An arginine projecting from one of the target's helices, flanked by leucines and lysines, was the landmark of this site. The target was a glutamyl-tRNA amidotransferase from Candidatus Berkelbacteria, possibly a single domain of it, and the binder was a 63-residue minibinder.

Target sequence: MLEEKINTDLITALKAKDVLKTSVLRLIKASIENKKIINHGEIDDDQILLVIKTELKQANETLDSLEKNDRDTQEQSAKIAVIKSYLPKQMEKNELEEIIASAIKSTNAQGISDMGKVIGQVMLQVKGQADGSVVSKIVKEKLS

Starting binder: MSRRERRRKRRRLRFIREYFQELANKVAMKIIDDDDDQIKKIIKVLEEIDKILPELIQRLLRQ

Predicted complex (target, then binder):
Amino acid sequence: MLEEKINTDLITALKAKDVLKTSVLRLIKASIENKKIINHGEIDDDQILLVIKTELKQANETLDSLEKNDRDTQEQSAKIAVIKSYLPKQMEKNELEEIIASAIKSTNAQGISDMGKVIGQVMLQVKGQADGSVVSKIVKEKLS
Amino acid sequence: MSRRERRRKRRRLRFIREYFQELANKVAMKIIDDDDDQIKKIIKVLEEIDKILPELIQRLLRQ
């Protein structure tokens, strides 16, 4: 079970004095505990994957801010790599672009005002194998 | 306060919170032995710090 793996990996990271991995795993674990409170009980692996994807989104926002301010991104990129290691393999760009093109056709999207419905349909179909910010970027490019 | 100022303030609070969390991690690493029961107790202490830290930082910065 994914939660047990996260708990075990946190113990290992603390023993190894791995500051970066400990920091990431503590954030993920805190978010899992908050989700349990909201859910009034235990959560399954699919819900844990959603928690981790939310952490990845926030980590990517921080990376974007560092890049815009010409700050060092090495530590944040390493944190993102750790977060990604708990997610399923990400979809190839070619496969993602095919899904986006199909969604544009099926929703009859004609411009940027239609981005929301295209993105919504794509996110349902990729089932967490693509980052929402990557999807949004490609959709915006195709509808511009 | 503008939307841009609120967003900048939230990012600053997040940065400060993460900084103190990383300090707590480093302190824990200095006191940890290879005893898994001790490590589990230390993890619970770190979780308690994570719960109270956002409010403490807000009090210190006087929001």
């Amino acid at each position: 079970m994914l939660e047990e793996k996260i708990n075990t990996d946190l113990i290992t990271a603390l023993k190894a004095k791995d500051v970066l991995k400990t920091s990431v795993l503590r954030l993920i674990k805190a978010s899992i505990e908050n989700k349990k409170i909201i859910n009034h009980g235990e959560i399954d692996d699919d819900q844990i994957l959603l928690v981790i994807k939310t952490e990845l989104k926030q980590a990517n926002e921080t990376l974007d801010s560092l890049e815009k301010n010409d700050r060092d991104t090495q530590e944040q990129s390493a944190k993102i790599a750790v977060i990604k290691s708990y997610l399923p393999k990400q979809m190839e760009k070619n496969e993602l672009e095919e899904i986006i093109a199909s969604a544009i056709k099926s929703t009859n999207a004609q411009g940027i005002s239609d981005m929301g419905k295209v993105i919504g349909q794509v996110m349902l179909q990729v089932k967490g194998q693509a980052d929402g910010s990557v999807v949004s970027k490609i959709v915006k490019e195709k509808l511009s | 306060m503008s939307r841009r100022e609120r967003r900048r303030k939230r990012r600053r609070l997040r940065f400060i919170r993460e900084y103190f969390q990383e300090l707590a991690n480093k302190v824990a690493m200095k006191i940890i032995d290879d005893d898994d029961d001790q490590i589990k107790k230390i993890i619970k202490v770190l979780e308690e710090i994570d719960k109270i830290l956002p409010e403490l930082i807000q009090r210190l910065l006087r929001q």

That arginine, target Arg26, met both of the binder's helices. All structures here were computed, as was every judgment of whether binding rose, fell or held, and nothing was measured. Each variant was compared with the parent sequence, the best design up to that point.

## Variant 1: Asn25Thr and Ile32Leu

Binder Asn25, in the first helix, packed against target Thr22 and Arg26 and hydrogen-bonded to the arginine. Ile32, in the connecting loop, touched target Leu14 and made a backbone hydrogen bond to target Lys17. Put simply, the pair was predicted to leave binding about as before, and neither mutation was kept. Thr25 retained the Arg26 hydrogen bond and reached target Val19, while Leu32 held only Leu14. The second helix shed some contacts, so gains and losses may have cancelled.

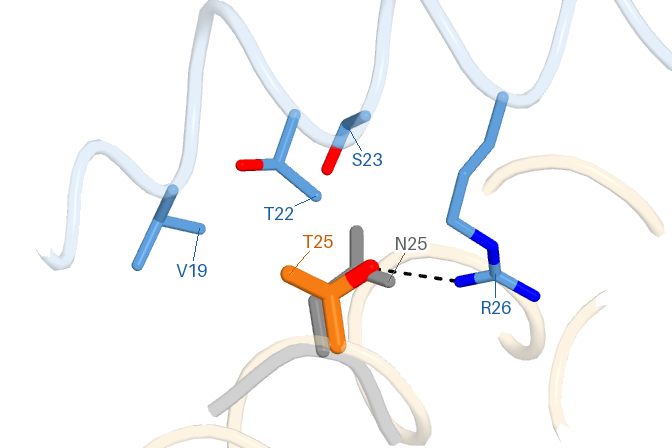
Asn25Thr beside target Val19, Thr22, Ser23 and Arg26, with the old side chain gray, the new one orange and target residues blue. In every panel, a dashed line is a polar contact in that particular model; some don't hold up in repeat predictions, and the text doesn't count them.

## Variant 2: Arg10Glu

Binder Arg10, in the first helix, had no lasting contact with the target. The modelled interaction was essentially unaffected, and the parent sequence stood. Glu10 made no lasting contact either, which probably explains why reversing the charge mattered so little.

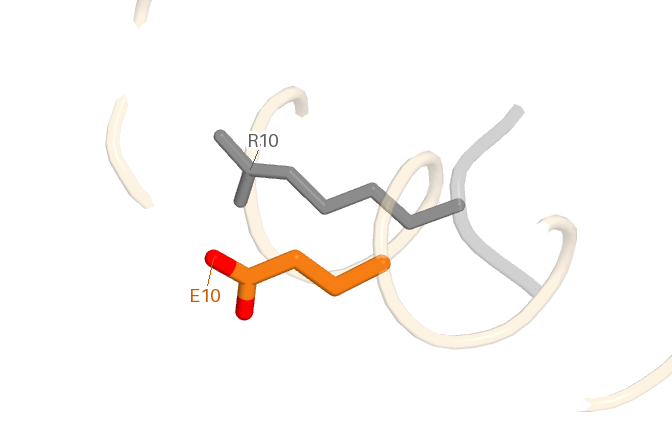
Arg10Glu, with no target residue near enough to draw.

## Variant 3: Asp36Thr and Leu46Gln

In the binder's second helix, Asp36 formed a salt bridge with target Lys15, and Leu46 lay against target Arg26, with a backbone hydrogen bond to it. Together the mutations appeared severely detrimental to predicted binding and were dropped. The complex could not be modelled reliably. Losing a charge pair or making a hydrophobic contact polar could each have been responsible.

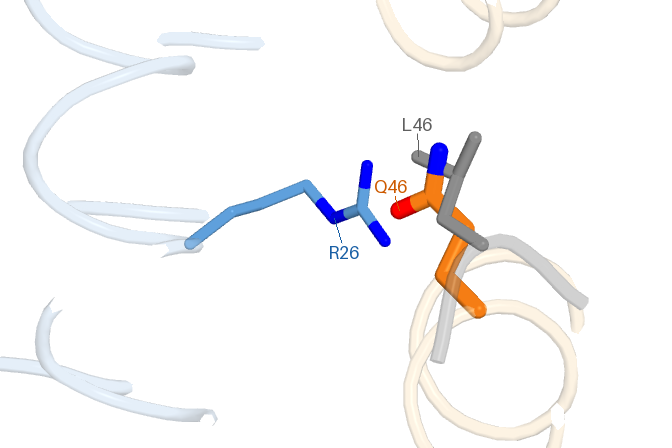
Leu46Gln beside target Arg26.

## Variant 4: Gln21Tyr

Binder Gln21, in the first helix, made a backbone hydrogen bond to target Arg26. Tyrosine was predicted to make the binder stick less tightly, and was set aside. No trustworthy pose emerged, so I can only suggest that the ring was too bulky here.

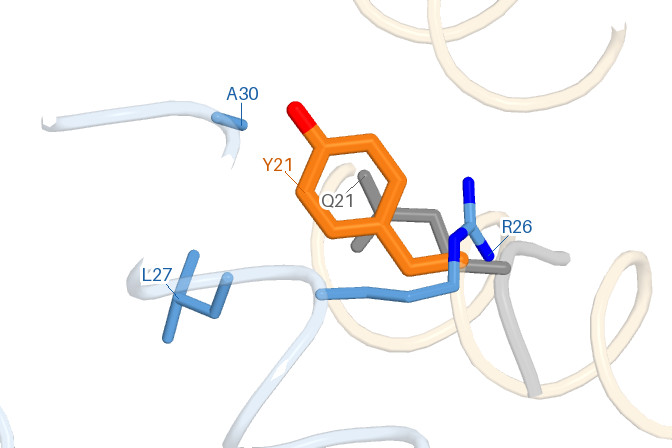
Gln21Tyr near target Arg26, Leu27 and Ala30.

## Variant 5: Leu46Tyr

This mutation replaced only the binder leucine resting on target Arg26. The computed interaction suffered badly, and Leu46 stayed. The binder's placement became uncertain, perhaps because a large, hydroxyl-bearing ring fitted poorly where leucine had lain along the arginine.

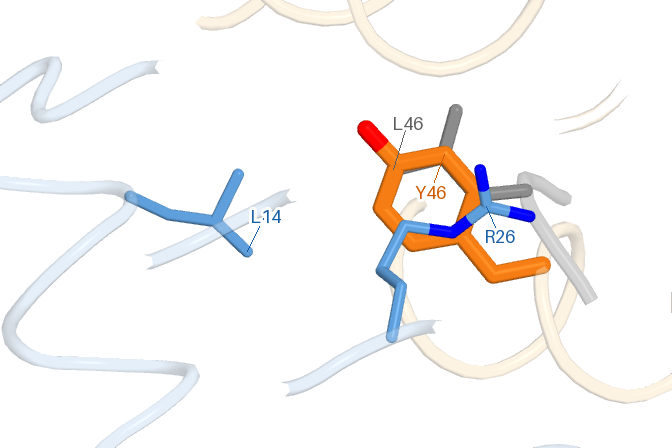
Leu46Tyr near target Leu14 and Arg26.

## Variant 6: Asn25Phe

Binder Asn25 sat against target Thr22 and hydrogen-bonded to target Arg26. Phenylalanine appeared highly detrimental to modelled binding and was discarded. There was no dependable pose to inspect, but its side chain is large and cannot make that hydrogen bond. Threonine, tolerated in variant 1, is small and can.

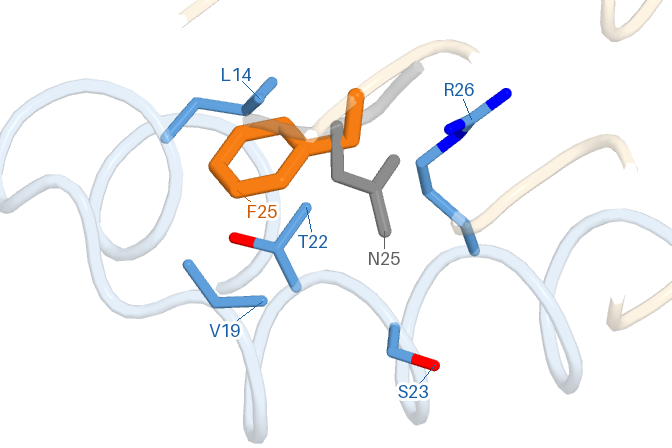
Asn25Phe among target Leu14, Val19, Thr22, Ser23 and Arg26.

## Variant 7: Asp34Tyr

Asp34, in the binder's loop, only grazed target Lys15. Tyrosine was expected to loosen the binder's hold, and was not kept. The docking became uncertain, which so slight a contact does not explain. The acid may have suited the nearby lysines or supported the loop's shape.

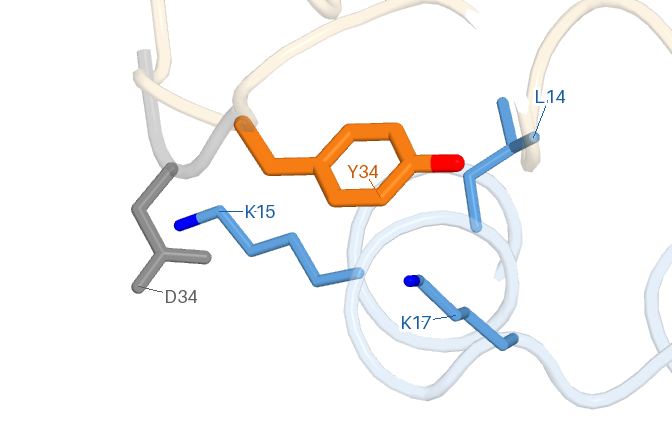
Asp34Tyr near target Leu14, Lys15 and Lys17.

## Variant 8: Asn25Thr and Met29Ile

The replacement of binder Asn25, beside target Thr22 and Arg26, returned with a different partner. Met29, late in the first helix, spread across target Leu14, Lys17, Asp18, Val19 and Thr22, with a backbone hydrogen bond to Lys17. The predicted interaction benefited, and this variant became the parent sequence.

Thr25 again packed on target Val19 and Thr22 and bonded to Arg26, while Ile29 touched just Lys17 and Val19. Binder Leu46 lost its backbone hydrogen bond. Compact, branched side chains may have fitted more snugly around the target's valine, although the contacts alone do not explain the gain, and neither mutation was tested singly.

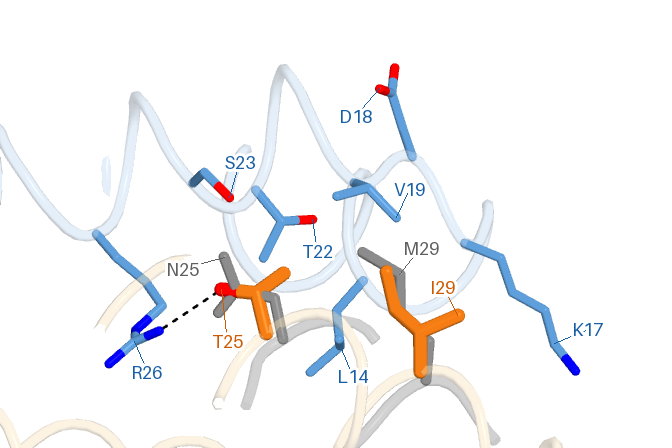
Met29Ile and Asn25Thr with target Leu14, Lys17, Asp18, Val19, Thr22, Ser23 and Arg26.

## Variant 9: Gln21Asn

Binder Gln21, with its backbone hydrogen bond to target Arg26, was shortened by one methylene. The mutation appeared beneficial to computed binding and was carried forward. Asn21 kept that bond and now packed against target Ser23 and Arg26. Taken with the tyrosine result, this suggested a close approach between the helices that suited a short side chain.

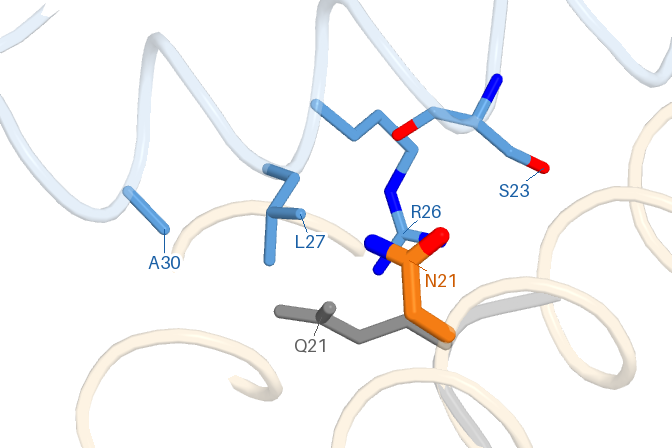
Gln21Asn near target Ser23, Arg26, Leu27 and Ala30.

## Variant 10: Pro54Val

Pro54 lay within the binder's second helix and made no persistent target contact. Valine was predicted to make the binder stick more tightly, and it joined the parent sequence. Val54 packed on target Asn34, to which binder Gln58 now hydrogen-bonded. Binder Arg17 also gained hydrogen bonds to target Ser31 and the backbone of target Leu27. Proline lacks the amide hydrogen a helix needs, so removing it may have let this end of the binder settle against the target.

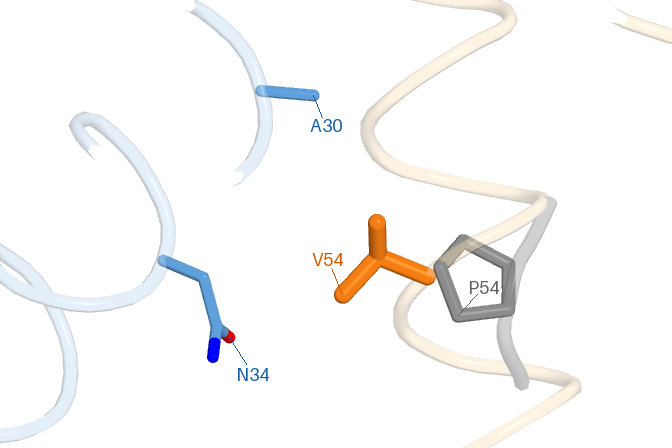
Pro54Val near target Ala30 and Asn34.

## Variant 11: Leu46Phe and Gln58Lys

Binder Leu46 packed on target Arg26, and Gln58, farther along the second helix, hydrogen-bonded to target Asn34. The modelled interaction suffered, and the pair was rejected. Phe46 touched target Leu14 as well as Arg26, Lys58 kept the bond to Asn34, and binder Glu22 gained a salt bridge with target Lys79. These contacts offered no obvious reason for the loss.

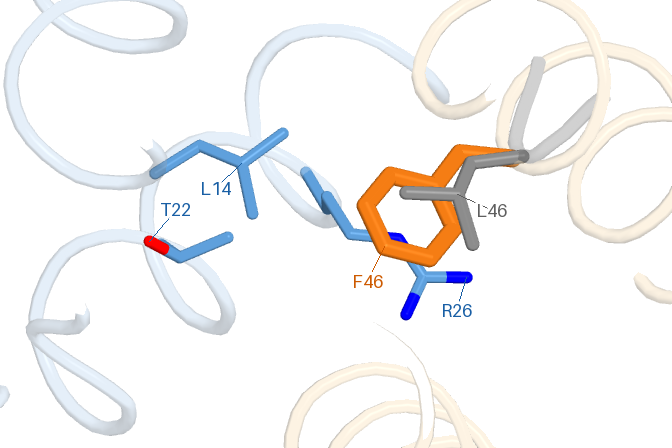
Leu46Phe near target Leu14, Thr22 and Arg26.

## Variant 12: Gln58Lys

Here binder Gln58, the partner of target Asn34, was changed alone. The mutation appeared inconsequential for predicted binding, so glutamine remained. Lys58 made an equivalent contact, suggesting that either long, polar side chain could serve.

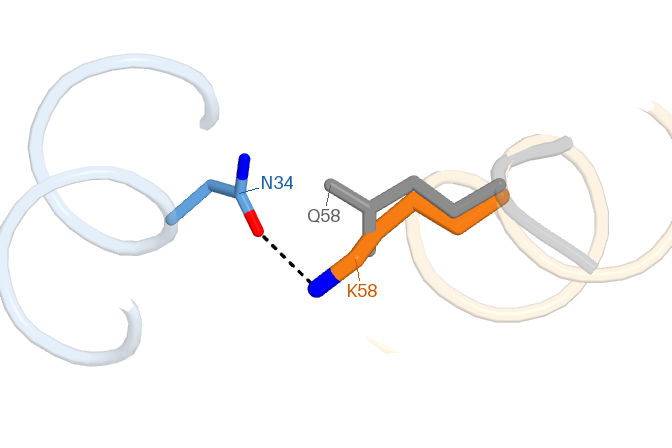
Gln58Lys beside target Asn34.

## Variant 13: Leu46Phe

Binder Leu46, against target Arg26, was likewise changed alone. Put simply, phenylalanine was predicted to weaken binding, and it was not adopted. This made it the likely cause of the loss in variant 11. Phe46 again reached target Leu14, but with both aromatics faring poorly, I suspect that a ring crowded this spot.

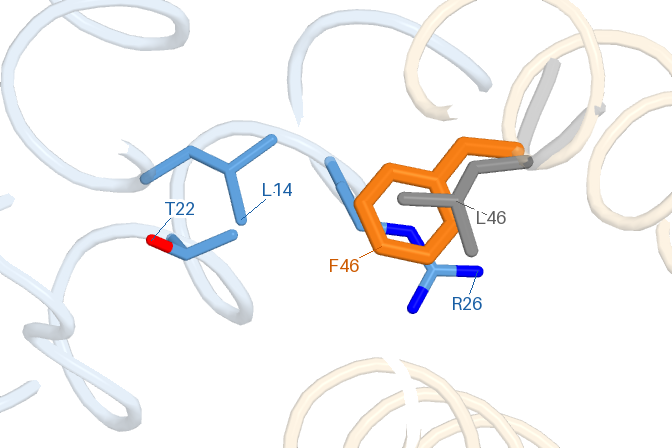
Leu46Phe with target Leu14, Thr22 and Arg26.

## Variant 14: Asp50Gln

Asp50, in the binder's second helix, formed a salt bridge with target Arg26 and packed on target Ala30. The computed interaction suffered heavily, and the aspartate stayed. Gln50 still hydrogen-bonded to Arg26, but the pose shifted, with binder Arg14 leaving target Glu55 and Gln58 for Glu61. A neutral hydrogen bond was apparently a poor substitute for the charge pair.

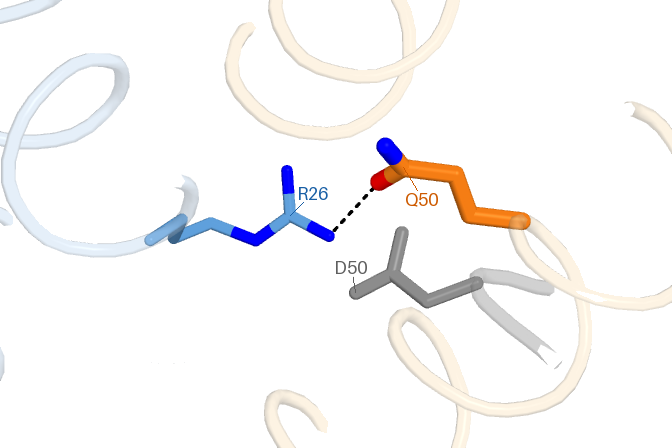
Asp50Gln beside target Arg26, with the old binder laid onto the new pose.

## Variant 15: Asp50Tyr

The same binder aspartate, paired with target Arg26, was exchanged for an aromatic residue. This appeared strongly detrimental to predicted binding and was dropped. Tyr50 packed on target Leu27 and Ala30 but gave up Arg26, and binder Arg17 lost its hydrogen bonds to target Leu27 and Ser31. Both replacements removed the negative charge, making that the likeliest common cause.

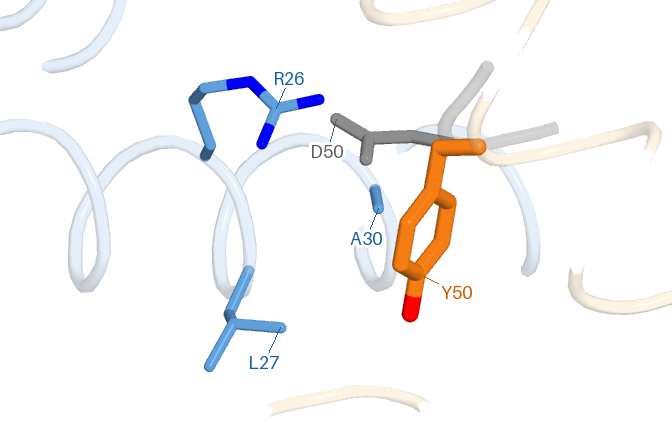
Asp50Tyr near target Arg26, Leu27 and Ala30.

## Variant 16: Ile32Leu

Ile32, in the binder's loop, now packed only on target Leu14. With leucine, the binder was expected to stick much as before, and the parent sequence was retained. Leu32 touched target Leu14 and Lys17, and either aliphatic shape seemed adequate there.

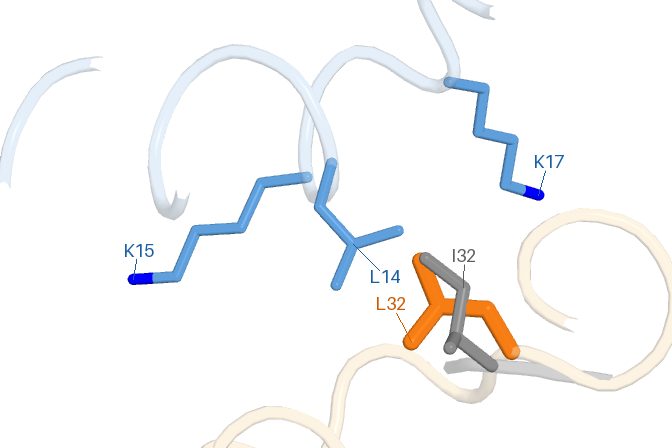
Ile32Leu near target Leu14, Lys15 and Lys17.

## What this target wants

The best design was variant 10, carrying Gln21Asn, Asn25Thr, Met29Ile and Pro54Val. It was predicted to bind far better than the starting sequence, with a confidently modelled interface.

Final binder: MSRRERRRKRRRLRFIREYFNELATKVAIKIIDDDDDQIKKIIKVLEEIDKILVELIQRLLRQ

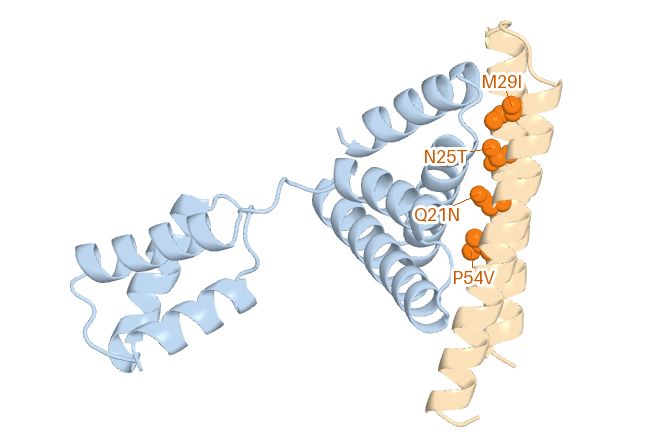
The final complex, with the target pale blue, the binder pale orange and the side chains that differ from the start as orange spheres.

The predictions favored a binder built around target Arg26. That meant a negative charge at binder position 50, leucine at 46, and small polar residues at 21 and 25, here asparagine and threonine. Isoleucine at 29, introduced together with Thr25, suited the patch at target Val19, and either isoleucine or leucine at 32 covered target Leu14. Near target Asn34, the models preferred valine to proline at 54 and accepted glutamine or lysine at 58.

Other contacts supported the final model without being tested individually. Binder Arg14, Asp36 and Glu47 formed salt bridges with target Glu55, Lys15 and Lys29, respectively. Binder Arg17 bonded to target Leu27 and Ser31, and binder Ile43 packed on target Ile11 and Leu14.

The predictions argued against neutralizing binder Asp50 and against aromatic rings at 21, 25, 34, 46 or 50. Even where a ring reached additional target residues, the models favored the smaller side chain.